Building a nanobody against an NAD(P)-binding domain-containing protein from Tremellomycetes

The target is an NAD(P)-binding domain-containing protein from Tremellomycetes, and the sequence used may be one domain of it.

Target sequence: MSKTFLVFGGGGKVARHFARLAVMEGHEVVSVVRNDDHSADLKALGAQPAIASLEEITVPSLTSLLTQHSPDSVVFSAGAGGKGPQSRTRAVDYEGAVKVFDAMENANVKRLLYVGASDVRDTTKEAPEWYTEESKSKSDSAWKSMPDYMKAKYDAELELHSRKALEYTVLRPGWLTLEPAGGVELGKTQIGNTSRELVAQVLLACAQEPGTAGLTFDVLDGQGTIQDELNKVVQGKIDAWTG

The binder is a nanobody, a single antibody domain that reaches its target mainly through three loops, CDR1, CDR2 and CDR3.

Starting binder sequence: QVQLQESGGGLVQAGGSLRLSCAASGSIVRLSPMGWYRQAPGKEREFVAGISFLGFTDYADSVKGRFTISRDNAKNTVYLQMNSLKPEDTAVYYCAVDAPIYDRSSGRYIGRKTYWGQGTQVTVSS

Predicted complex (target, then binder):
Amino acid sequence: MSKTFLVFGGGGKVARHFARLAVMEGHEVVSVVRNDDHSADLKALGAQPAIASLEEITVPSLTSLLTQHSPDSVVFSAGAGGKGPQSRTRAVDYEGAVKVFDAMENANVKRLLYVGASDVRDTTKEAPEWYTEESKSKSDSAWKSMPDYMKAKYDAELELHSRKALEYTVLRPGWLTLEPAGGVELGKTQIGNTSRELVAQVLLACAQEPGTAGLTFDVLDGQGTIQDELNKVVQGKIDAWTG
Amino acid sequence: QVQLQESGGGLVQAGGSLRLSCAASGSIVRLSPMGWYRQAPGKEREFVAGISFLGFTDYADSVKGRFTISRDNAKNTVYLQMNSLKPEDTAVYYCAVDAPIYDRSSGRYIGRKTYWGQGTQVTVSS
């Protein structure tokens, strides 16, 4: 069955993989981008570009965009990407996300597929009990090297978990790579690497699996198939959110 | 260009099983939805089962619980496992791929097309 996706951060590498895959499966993709830089490439993938800056757009204008396209699902894959001033990370990764949540509620668009990051948590609490010593070390390194990024992602996820009107799935990839997608591990994983292409495959799979609504789980390169790992997460109601 | 080659058809007694295979070639097929249709004598071609690249399946009501579709993306091959076969399952079974049409002159996708295999006969005797 054909669906319409509205994709924030539509010029990013994960989002472009998602658009390609979704179009190939017969879905419609509206890719929201800051400017025209990616418009020709997105059209070549079969996606429809829509220009809106999350930093600058108002919630009413964003609500109108959602109403105009009436998507079945929103994909949030926006982020500053570690480039530009630190204030832009907050404006896009946190404030931009909250604008999208508000606009979705206003437009009665409930399904959200949210790309977070692994180990986004309240660091005043102990590390997740499933972490090895190696993962605890990687966790410490990540928070030391990218505190603004991790904090913005955490604040957005905390806000999202308060939004009972939204049917969200939070995907938490590890360190993103340019490698082709291979096998996968979903759920409560160690900290490691995740192919951007694999994240896009999992996003599309979650879009077609209502049982992922309300769940937060890690996405890691691994040995399993997406179908088996997704069934595991859904049937086990595996949730990596620790508060 | 898409080419589809079915195999695995034949004659089987009611209650028996068959497994159909469809090997596909062409770059667009690798990521496209694939499926099976069937056409009994004097009837229109009807949907049997479909499977997306990521493994999501759909089935006609008449075959639910008896037929299982699967795909091996590495081989670009889709399978139909047919169990508990009935005489009314007798038909020519066609493999199909539903793929976007890429227009090189505009650099854009301009629609979708269903590509068909040659068909394989399945006959279920009572």
């Amino acid at each position: 069955m054909s669906k319409t996706f509205l994709v924030f951060g539509g010029g990013g590498k994960v989002a472009r993989h998602f658009a390609r895959l979704a179009v190939m499966e017969g879905h419609e993709v509206v890719s929201v981008v800051r400017n025209d830089d990616h418009s020709a490439d997105l059209k070549a993938l079969g996606a429809q570009p829509a220009i809106a800056s999350l930093e600058e757009i108002t919630v009413p204008s964003l609500t109108s965009l959602l109403t105009q396209h009436s998507p079945d699902s929103v994909v949030f894959s926006a982020g500053a990407g570690g480039k530009g001033p630190q204030s832009r990370t907050r404006a896009v990764d946190y404030e931009g996300a909250v604008k999208v949540f508000d606009a979705m509620e206003n437009a009665n668009v409930k399904r959200l597929l949210y790309v977070g990051a692994s180990d986004v948590r309240d660091t005043t609490k102990e590390a997740p009990e499933w972490y090895t010593e190696e993962s605890k070390s990687k966790s410490d390194s990540a928070w030391k090297s990218m505190p603004d990024y991790m904090k913005a992602k955490y604040d957005a996820e905390l806000e999202l978990h308060s939004r009972k009107a939204l049917e969200y799935t939070v995907l938490r990839p590890g360190w993103l790579t340019l490698e082709p997608a291979g096998g996968v591990e979903l759920g409560k994983t160690q900290i490691g690497n995740t192919s951007r292409e694999l994240v896009a495959q999992v996003l599309l799979a979650c879009a077609q699996e209502p049982g992922t609504a309300g769940l937060t789980f890690d996405v890691l390169d691994g040995q399993g198939t997406i179908q088996d790992e997704l069934n595991k997460v859904v049937q086990g109601k595996i949730d990596a959110w620790t508060g | 260009q898409v080419q589809l080659q079915e195999s695995g058809g034949g004659l089987v007694q009611a209650g028996g099983s068959l497994r159909l295979s469809c090997a596909a070639s062409g770059s667009i097929v690798r990521l496209s939805p694939m499926g099976w249709y069937r056409q009994a004598p004097g009837k229109e071609r009807e949907f049997v089962a479909g499977i997306s690249f990521l493994g999501f399946t759909d089935y006609a009501d008449s075959v639910k619980g008896r037929f299982t579709i699967s795909r091996d993306n590495a081989k670009n091959t889709v399978y139909l496992q047919m169990n508990s076969l009935k005489p009314e399952d007798t038909a020519v079974y066609y493999c199909a791929v539903d793929a976007p049409i890429y227009d090189r002159s505009s650099g854009r996708y301009i629609g979708r097309k269903t590509y068909w295999g040659q068909g394989t006969q399945v006959t279920v005797s009572s």

Residues are numbered sequentially along each chain as shown. The structures described here are computed models, and every change in binding is likewise a prediction, not a measurement.

The site on the target is built mostly from helices. One stretch supplies Arg20, Leu21, Val23, Met24 and Glu25, with Gly26 in the loop that follows. A second supplies Ala40, Lys43, Ala44 and Leu45, followed by Gly46. A third supplies Glu197, Gln201, Leu204, Ala205 and Gln208, and Ile226, Gln227 and Leu230 complete the surface. It is a mixed site: greasy patches with charged and polar residues among them.

In the starting model, the binder's CDR1 lays Ile28 and Leu31 on target Met24, with Leu31 also touching Leu21, and Pro33 rests on Glu25. In CDR2, Phe53 sits on Leu21 and its backbone hydrogen-bonds to Glu25, Leu54 fits among Gln201, Leu204 and Ala205, and Phe56 covers Ala205 and Gln208. In CDR3, Pro100 meets Met24, Tyr109 lies on Ala44, Leu45 and Gly46, and the Arg112 side chain hydrogen-bonds to the backbone of Val23 and Met24 while packing on Gly26. Arg108 sits near Lys43, a residue of the same charge. This design is the first running best, and each step below edits the running best of that moment.

The first step is a single edit in CDR1, Leu31Glu. In silico, Leu31Glu should raise affinity for the target, and by a large margin, so it is carried forward. Leu31 had only greasy contact with the target's Leu21 and Met24. Glu31 keeps both contacts and adds a salt bridge with Arg20, although it also comes close to Glu197, which is negative like itself. The likely reason for the gain is that pairing with Arg20 outweighs that repulsion. Elsewhere, the backbone of binder Leu54 gains a hydrogen bond to target Gln227.

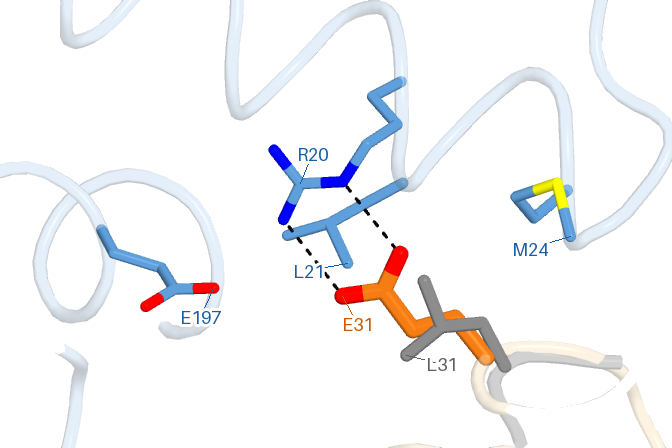
Leu31Glu in CDR1, with the old side chain gray, the new one orange and target residues Arg20, Leu21, Met24 and Glu197 blue. The close-ups each come from a single predicted structure, whose polar contacts are dashed; the description keeps to bonds found in a majority of the models.

The next step makes two edits in CDR3, Gly107Phe + Tyr109Phe. The predicted outcome of Gly107Phe + Tyr109Phe for engagement of the target is a loss, and the running best stands. Gly107 has only a slight contact with target Ala44, and Phe107, for all its extra bulk, has no more. Tyr109 packs on Leu45 in the running best; Phe109 packs on Val23, Leu45 and Gly46, and a backbone-to-backbone hydrogen bond forms with Ala44. These contacts look richer, so they don't explain the loss, and the pair cannot show which edit is responsible.

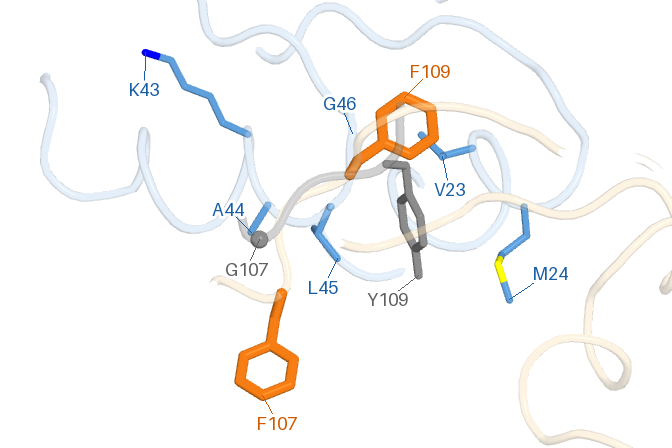
Gly107Phe + Tyr109Phe in CDR3, shown with target residues Val23, Met24, Lys43, Ala44, Leu45 and Gly46.

This step joins an edit in CDR2 to one in CDR3, Gly55Ile + Arg112Lys. Variant Gly55Ile + Arg112Lys, scored against the target: a large predicted loss in affinity, so neither edit is kept. Before the change, Gly55 lightly touches target Gln227, while the Arg112 side chain hydrogen-bonds to the backbone of Val23 and Met24 and packs on Gly26. The model of the variant is too uncertain to read any new contacts from. Lysine keeps the positive charge of arginine but has a smaller polar group, which may not replace the arginine's bonds. Since Gly55 changed as well, that remains a suspicion.

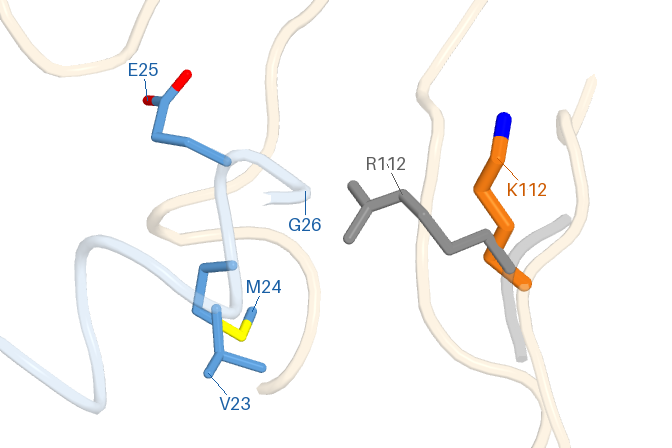
Arg112Lys, with the variant laid onto the earlier design's pose, beside target residues Val23, Met24, Glu25 and Gly26.

Now the edits are Phe56Tyr in CDR2 and Tyr109Asn in CDR3. In silico, Phe56Tyr + Tyr109Asn should lower affinity for the target, and strongly, so the running best is unchanged. Phe56 packs on target Ala205, Gln208 and Gln227, whereas Tyr56 keeps only Gln227. Tyr109 packs on Leu45, whereas Asn109 makes just slight contact with Val23 and Gly46. Binder Tyr102 gains a hydrogen bond to the backbone of Leu45, which evidently does not make up the difference. The loss probably reflects greasy contact given up at one or both positions, and the pair does not say how much belongs to each.

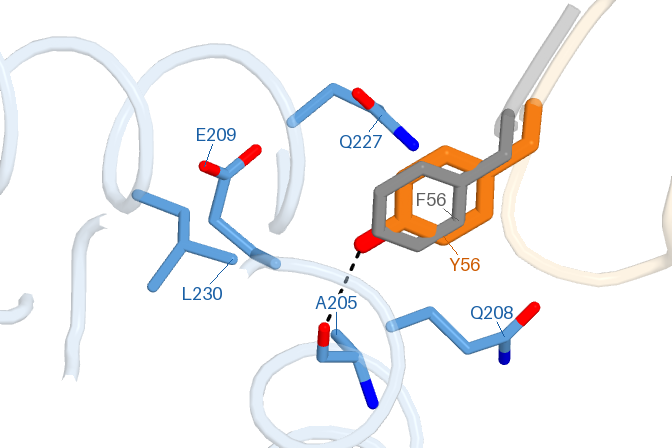
Phe56Tyr in CDR2, shown with target residues Ala205, Gln208, Glu209, Gln227 and Leu230.

The following step edits CDR1 and CDR2 together, Ser32Gln + Gly55Phe. The predicted outcome of Ser32Gln + Gly55Phe for engagement of the target is a large loss, and neither edit goes forward. Ser32 only grazes target Met24, while the longer Gln32 packs on it. Phe55 touches Gln227 as lightly as Gly55 did, despite its large ring. What disappears is the hydrogen bond from the backbone of neighboring Leu54 to Gln227. Losing that bond may account for part of the result, but the model does not reveal which edit costs it.

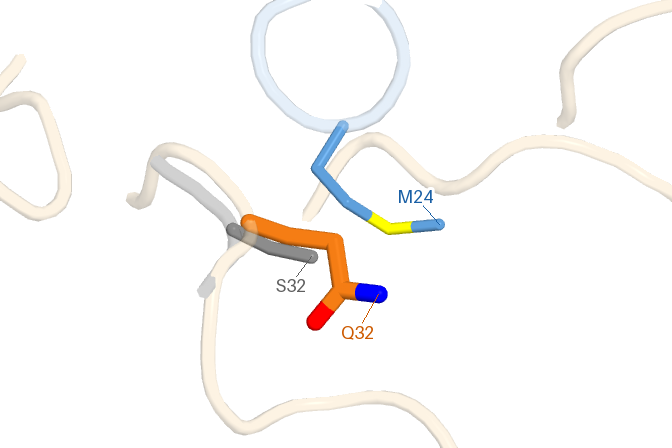
Ser32Gln in CDR1, shown with target residue Met24.

Two CDR2 edits come next, Ser52Gln + Phe56Tyr. Variant Ser52Gln + Phe56Tyr, scored against the target: a predicted loss in affinity, so the running best stays as it was. Ser52 has slight contact with target Glu25; Gln52 packs on Glu25 and hydrogen-bonds to Gln208. Meanwhile Phe56, which packed on Ala205, Gln208 and Gln227, becomes a Tyr56 that only grazes Gln208 and Gln227, and Leu54 no longer packs on Ala205. One plausible reading is that a new polar bond does not repay the greasy contact lost around Ala205, though the two edits cannot be separated.

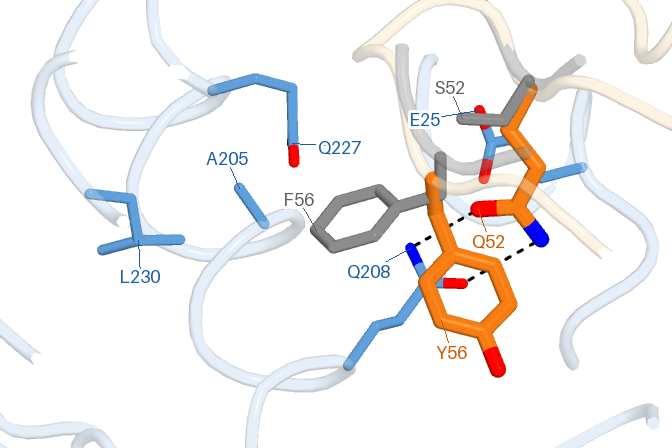
Ser52Gln + Phe56Tyr in CDR2, shown with target residues Glu25, Ala205, Gln208, Gln227 and Leu230.

This step places threonine at two contact positions, Leu54Thr + Tyr109Thr. In silico, Leu54Thr + Tyr109Thr should lower affinity for the target by a large margin, and both edits are dropped. In the running best, Leu54 packs on target Gln201, Leu204 and Ala205, its backbone bonds to Gln227, and Tyr109 packs on Leu45. The variant yields no binding pose reliable enough to compare. Threonine is smaller than leucine or tyrosine and more polar than leucine, so a loss of greasy contact is the natural suspect, with the blame undivided between the two sites.

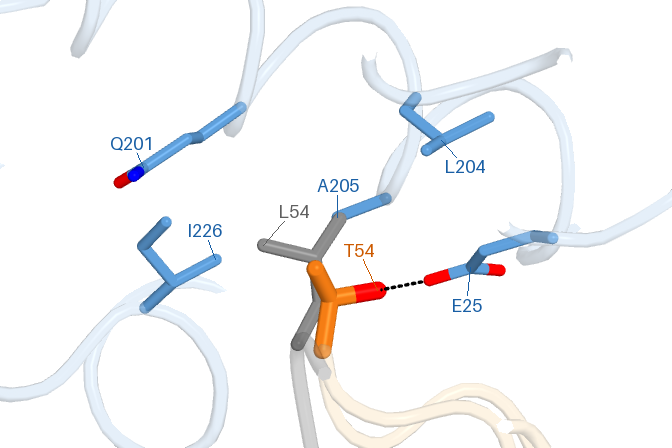
Leu54Thr in CDR2, shown with target residues Glu25, Gln201, Leu204, Ala205 and Ile226.

Two CDR3 edits follow, Arg108Tyr + Thr114Ile. The predicted outcome of Arg108Tyr + Thr114Ile for engagement of the target is an improvement, and both edits join Leu31Glu in the running best. Arg108 packs on target Lys43, so two positive charges sit side by side. Tyr108 packs on Lys43 and also on Ala44, and binder Tyr109 gains contact with Val23. Residue 114 has no lasting contact with the target before or after. Removing the like charge beside Lys43 is a reasonable explanation, but a contribution from Thr114Ile is not ruled out.

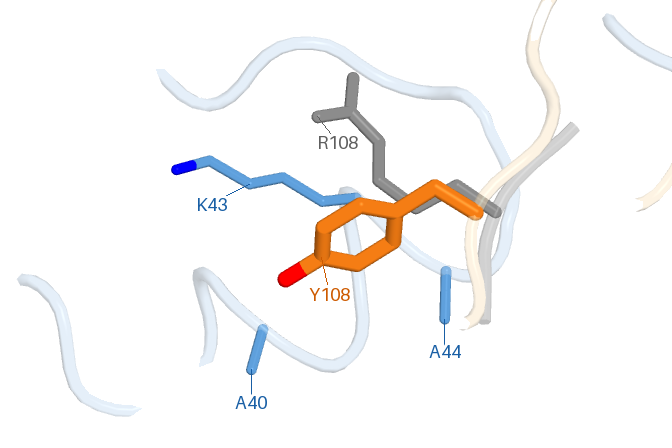
Arg108Tyr in CDR3, shown with target residues Ala40, Lys43 and Ala44.

The next edit stands alone in CDR3, Gly107Asp. Variant Gly107Asp, scored against the target: a predicted loss in affinity, so glycine stays. Gly107 touches target Ala44 lightly, and Asp107 touches Ala44 and Lys43 just as lightly. A negative side chain near a lysine might be expected to help, so the contacts do not explain this result.

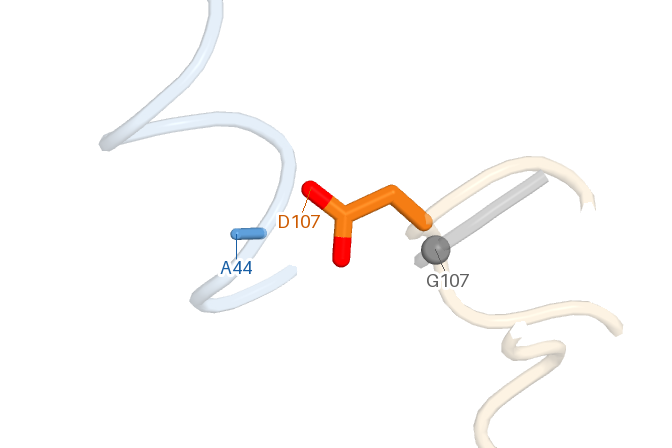
Gly107Asp in CDR3, shown with target residue Ala44.

Another single edit, Phe56Thr, returns to CDR2. In silico, Phe56Thr should lower affinity for the target, and the running best keeps its phenylalanine. Phe56 packs on target Ala205 and Gln208; Thr56 only grazes Gln208 and Gln227 and loses Ala205. Because nothing else changes, this predicted loss belongs to position 56 itself. The likely cause is that threonine is too small to replace the ring's greasy surface.

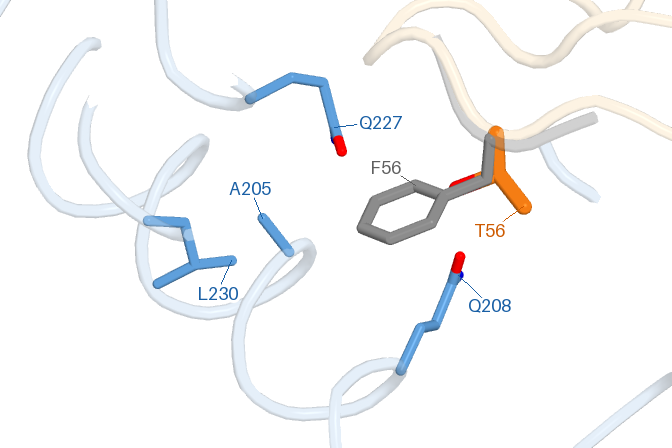
Phe56Thr in CDR2, shown with target residues Ala205, Gln208, Gln227 and Leu230.

This step pairs an edit in CDR1 with one in CDR3, Pro33Arg + Arg112Trp. The predicted outcome of Pro33Arg + Arg112Trp for engagement of the target is a large loss, and neither is carried forward. Pro33 rests on target Glu25, and Arg112 holds the backbone of Val23 and Met24 while packing on Gly26. The variant gives no dependable pose, so its contacts are unknown. Tryptophan lacks arginine's charge and most of its hydrogen-bonding capacity, which may matter here, but the change at Pro33 could also contribute.

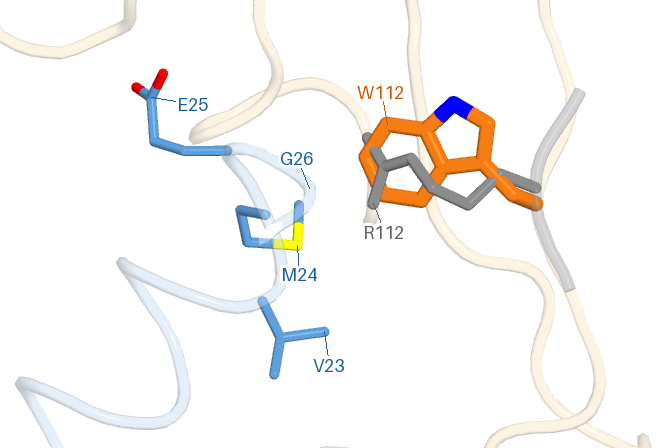
Arg112Trp in CDR3, shown with target residues Val23, Met24, Glu25 and Gly26.

A small CDR1 edit comes next, Ser32Ala. Variant Ser32Ala, scored against the target: no predicted change in affinity, so the running best is left as it is. Ser32 and Ala32 both make the same slight contact with target Met24. The serine's hydroxyl group therefore seems to contribute little to the predicted binding.

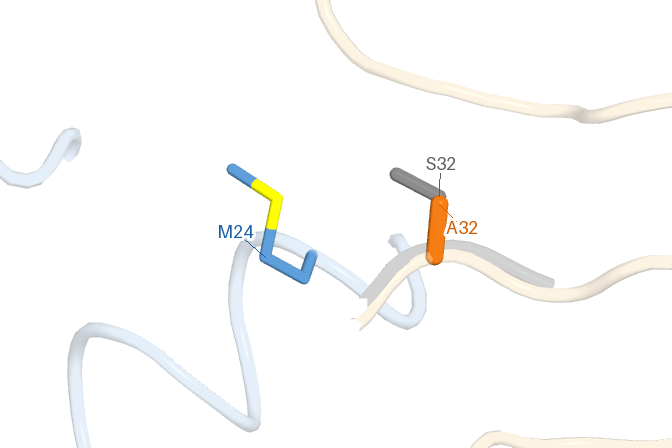
Ser32Ala in CDR1, shown with target residue Met24.

The same position then takes a larger side chain, Ser32Leu. In silico, Ser32Leu should lower affinity for the target, and the edit is not kept. Where Ser32 only brushes target Met24, Leu32 packs on it. Greasy contact with a methionine would normally be welcome, so the contacts give no reason for the loss.

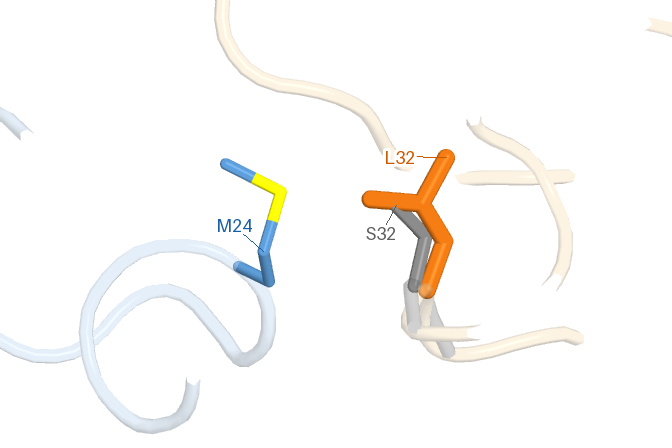
Ser32Leu in CDR1, shown with target residue Met24.

Next come an edit in CDR1 and one in CDR2, Val29Thr + Phe53Tyr. The predicted outcome of Val29Thr + Phe53Tyr for engagement of the target is an improvement, and both edits enter the running best. Residue 29 has no steady contact with the target as valine or as threonine. Phe53 and Tyr53 both pack on Leu21, and the backbone at 53 keeps its hydrogen bond to Glu25. The listed contacts are thus the same before and after: they show that tyrosine is tolerated at 53, but not where the gain comes from.

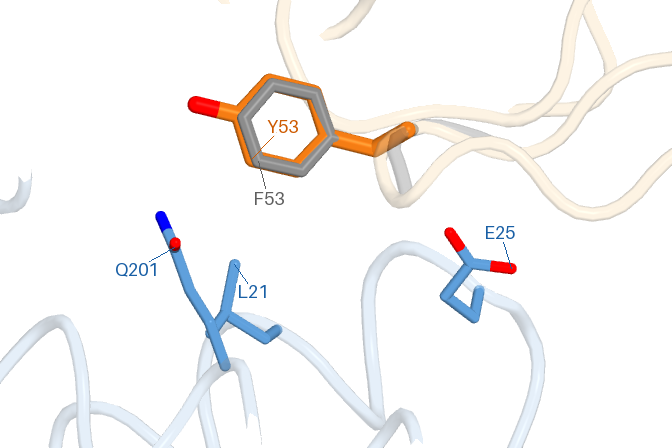
Phe53Tyr in CDR2, shown with target residues Leu21, Glu25 and Gln201.

A single CDR2 edit follows, Leu54Gln. Variant Leu54Gln, scored against the target: a large predicted loss in affinity, so leucine remains. Leu54 packs on target Gln201, Leu204 and Ala205, with its backbone bonded to Gln227. The Gln54 side chain gains a hydrogen bond to the backbone of Gln201 and still packs on Gln201 and Leu204, but contact with Ala205 and the bond to Gln227 are gone. Binder Tyr109 also loses its contact with Val23. The probable reason is that a polar side chain suits this greasy spot poorly, and here position 54 is tested alone.

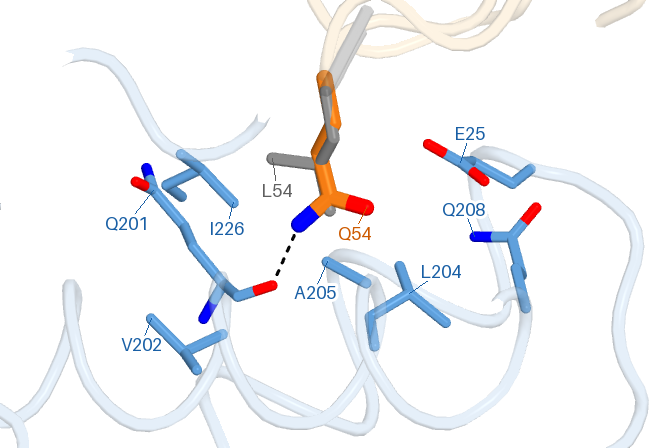
Leu54Gln in CDR2, shown with target residues Glu25, Gln201, Val202, Leu204, Ala205, Gln208 and Ile226.

This step combines CDR1 and CDR3 edits, Pro33Leu + Arg112Lys. In silico, Pro33Leu + Arg112Lys should lower affinity for the target, again by a large margin, and the running best holds. Pro33 had packed on target Glu25, and Arg112 had bonded to the backbone of Val23 and Met24 beside Gly26. No trustworthy pose emerges for the variant. Lysine's smaller polar group may be a poor stand-in for arginine, but the edit at Pro33 leaves the cause shared.

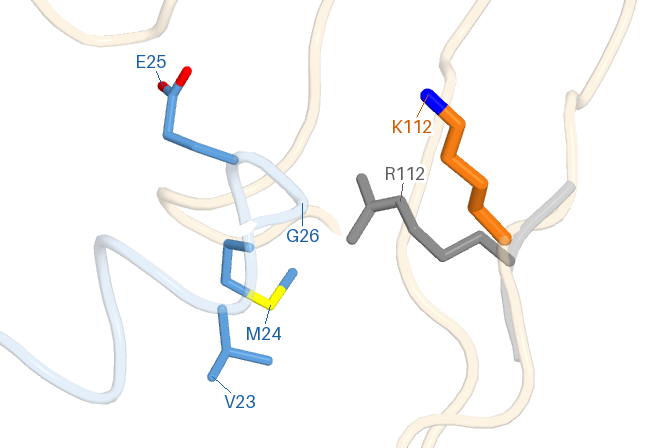
Arg112Lys, with the variant laid onto the earlier design's pose, beside target residues Val23, Met24, Glu25 and Gly26.

The overall best is therefore the design carrying Leu31Glu, Arg108Tyr + Thr114Ile and Val29Thr + Phe53Tyr, with a large predicted gain in affinity over the starting binder.

Final binder sequence: QVQLQESGGGLVQAGGSLRLSCAASGSITRESPMGWYRQAPGKEREFVAGISYLGFTDYADSVKGRFTISRDNAKNTVYLQMNSLKPEDTAVYYCAVDAPIYDRSSGYYIGRKIYWGQGTQVTVSS

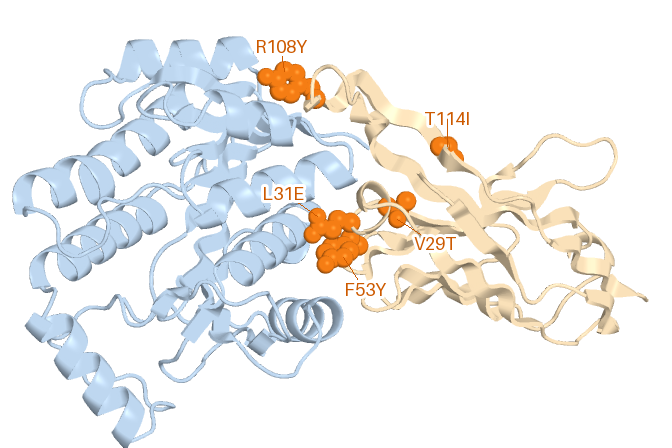
The whole final complex, with the target pale blue, the binder pale orange and the side chains that differ from the start shown as orange spheres.

What this target wants, as far as the predictions go, is a binder that matches its mixture of charge and grease. At position 31 they favor a glutamate, which can pair with target Arg20 while still resting on Leu21 and Met24. At 54 they favor leucine among Gln201, Leu204 and Ala205: glutamine alone is costly, and threonine fares badly alongside a second edit. At 56 they favor phenylalanine over Ala205 and Gln208, since threonine alone lowers the predicted affinity and tyrosine appears only in losing pairs. At 53 an aromatic side chain on Leu21 works, with tyrosine part of a favorable pair.

In CDR3, tyrosine at 108 looks better than arginine beside Lys43, with some doubt because residue 114 changed too. Keeping Tyr109 and Arg112 is the cautious choice: every replacement tried there accompanies a predicted loss, but always with another edit. The same caution covers Pro33 and Gly55. At 107, glycine is favored over aspartate, and phenylalanine appears only in a losing pair. At 32 a small residue is enough, as serine and alanine are predicted to be equal and leucine worse. The things to avoid are a positive charge facing Lys43, polar or undersized replacements in the greasy pocket around Leu204 and Ala205, and the assumption that more contacts in a model always bring a higher predicted affinity.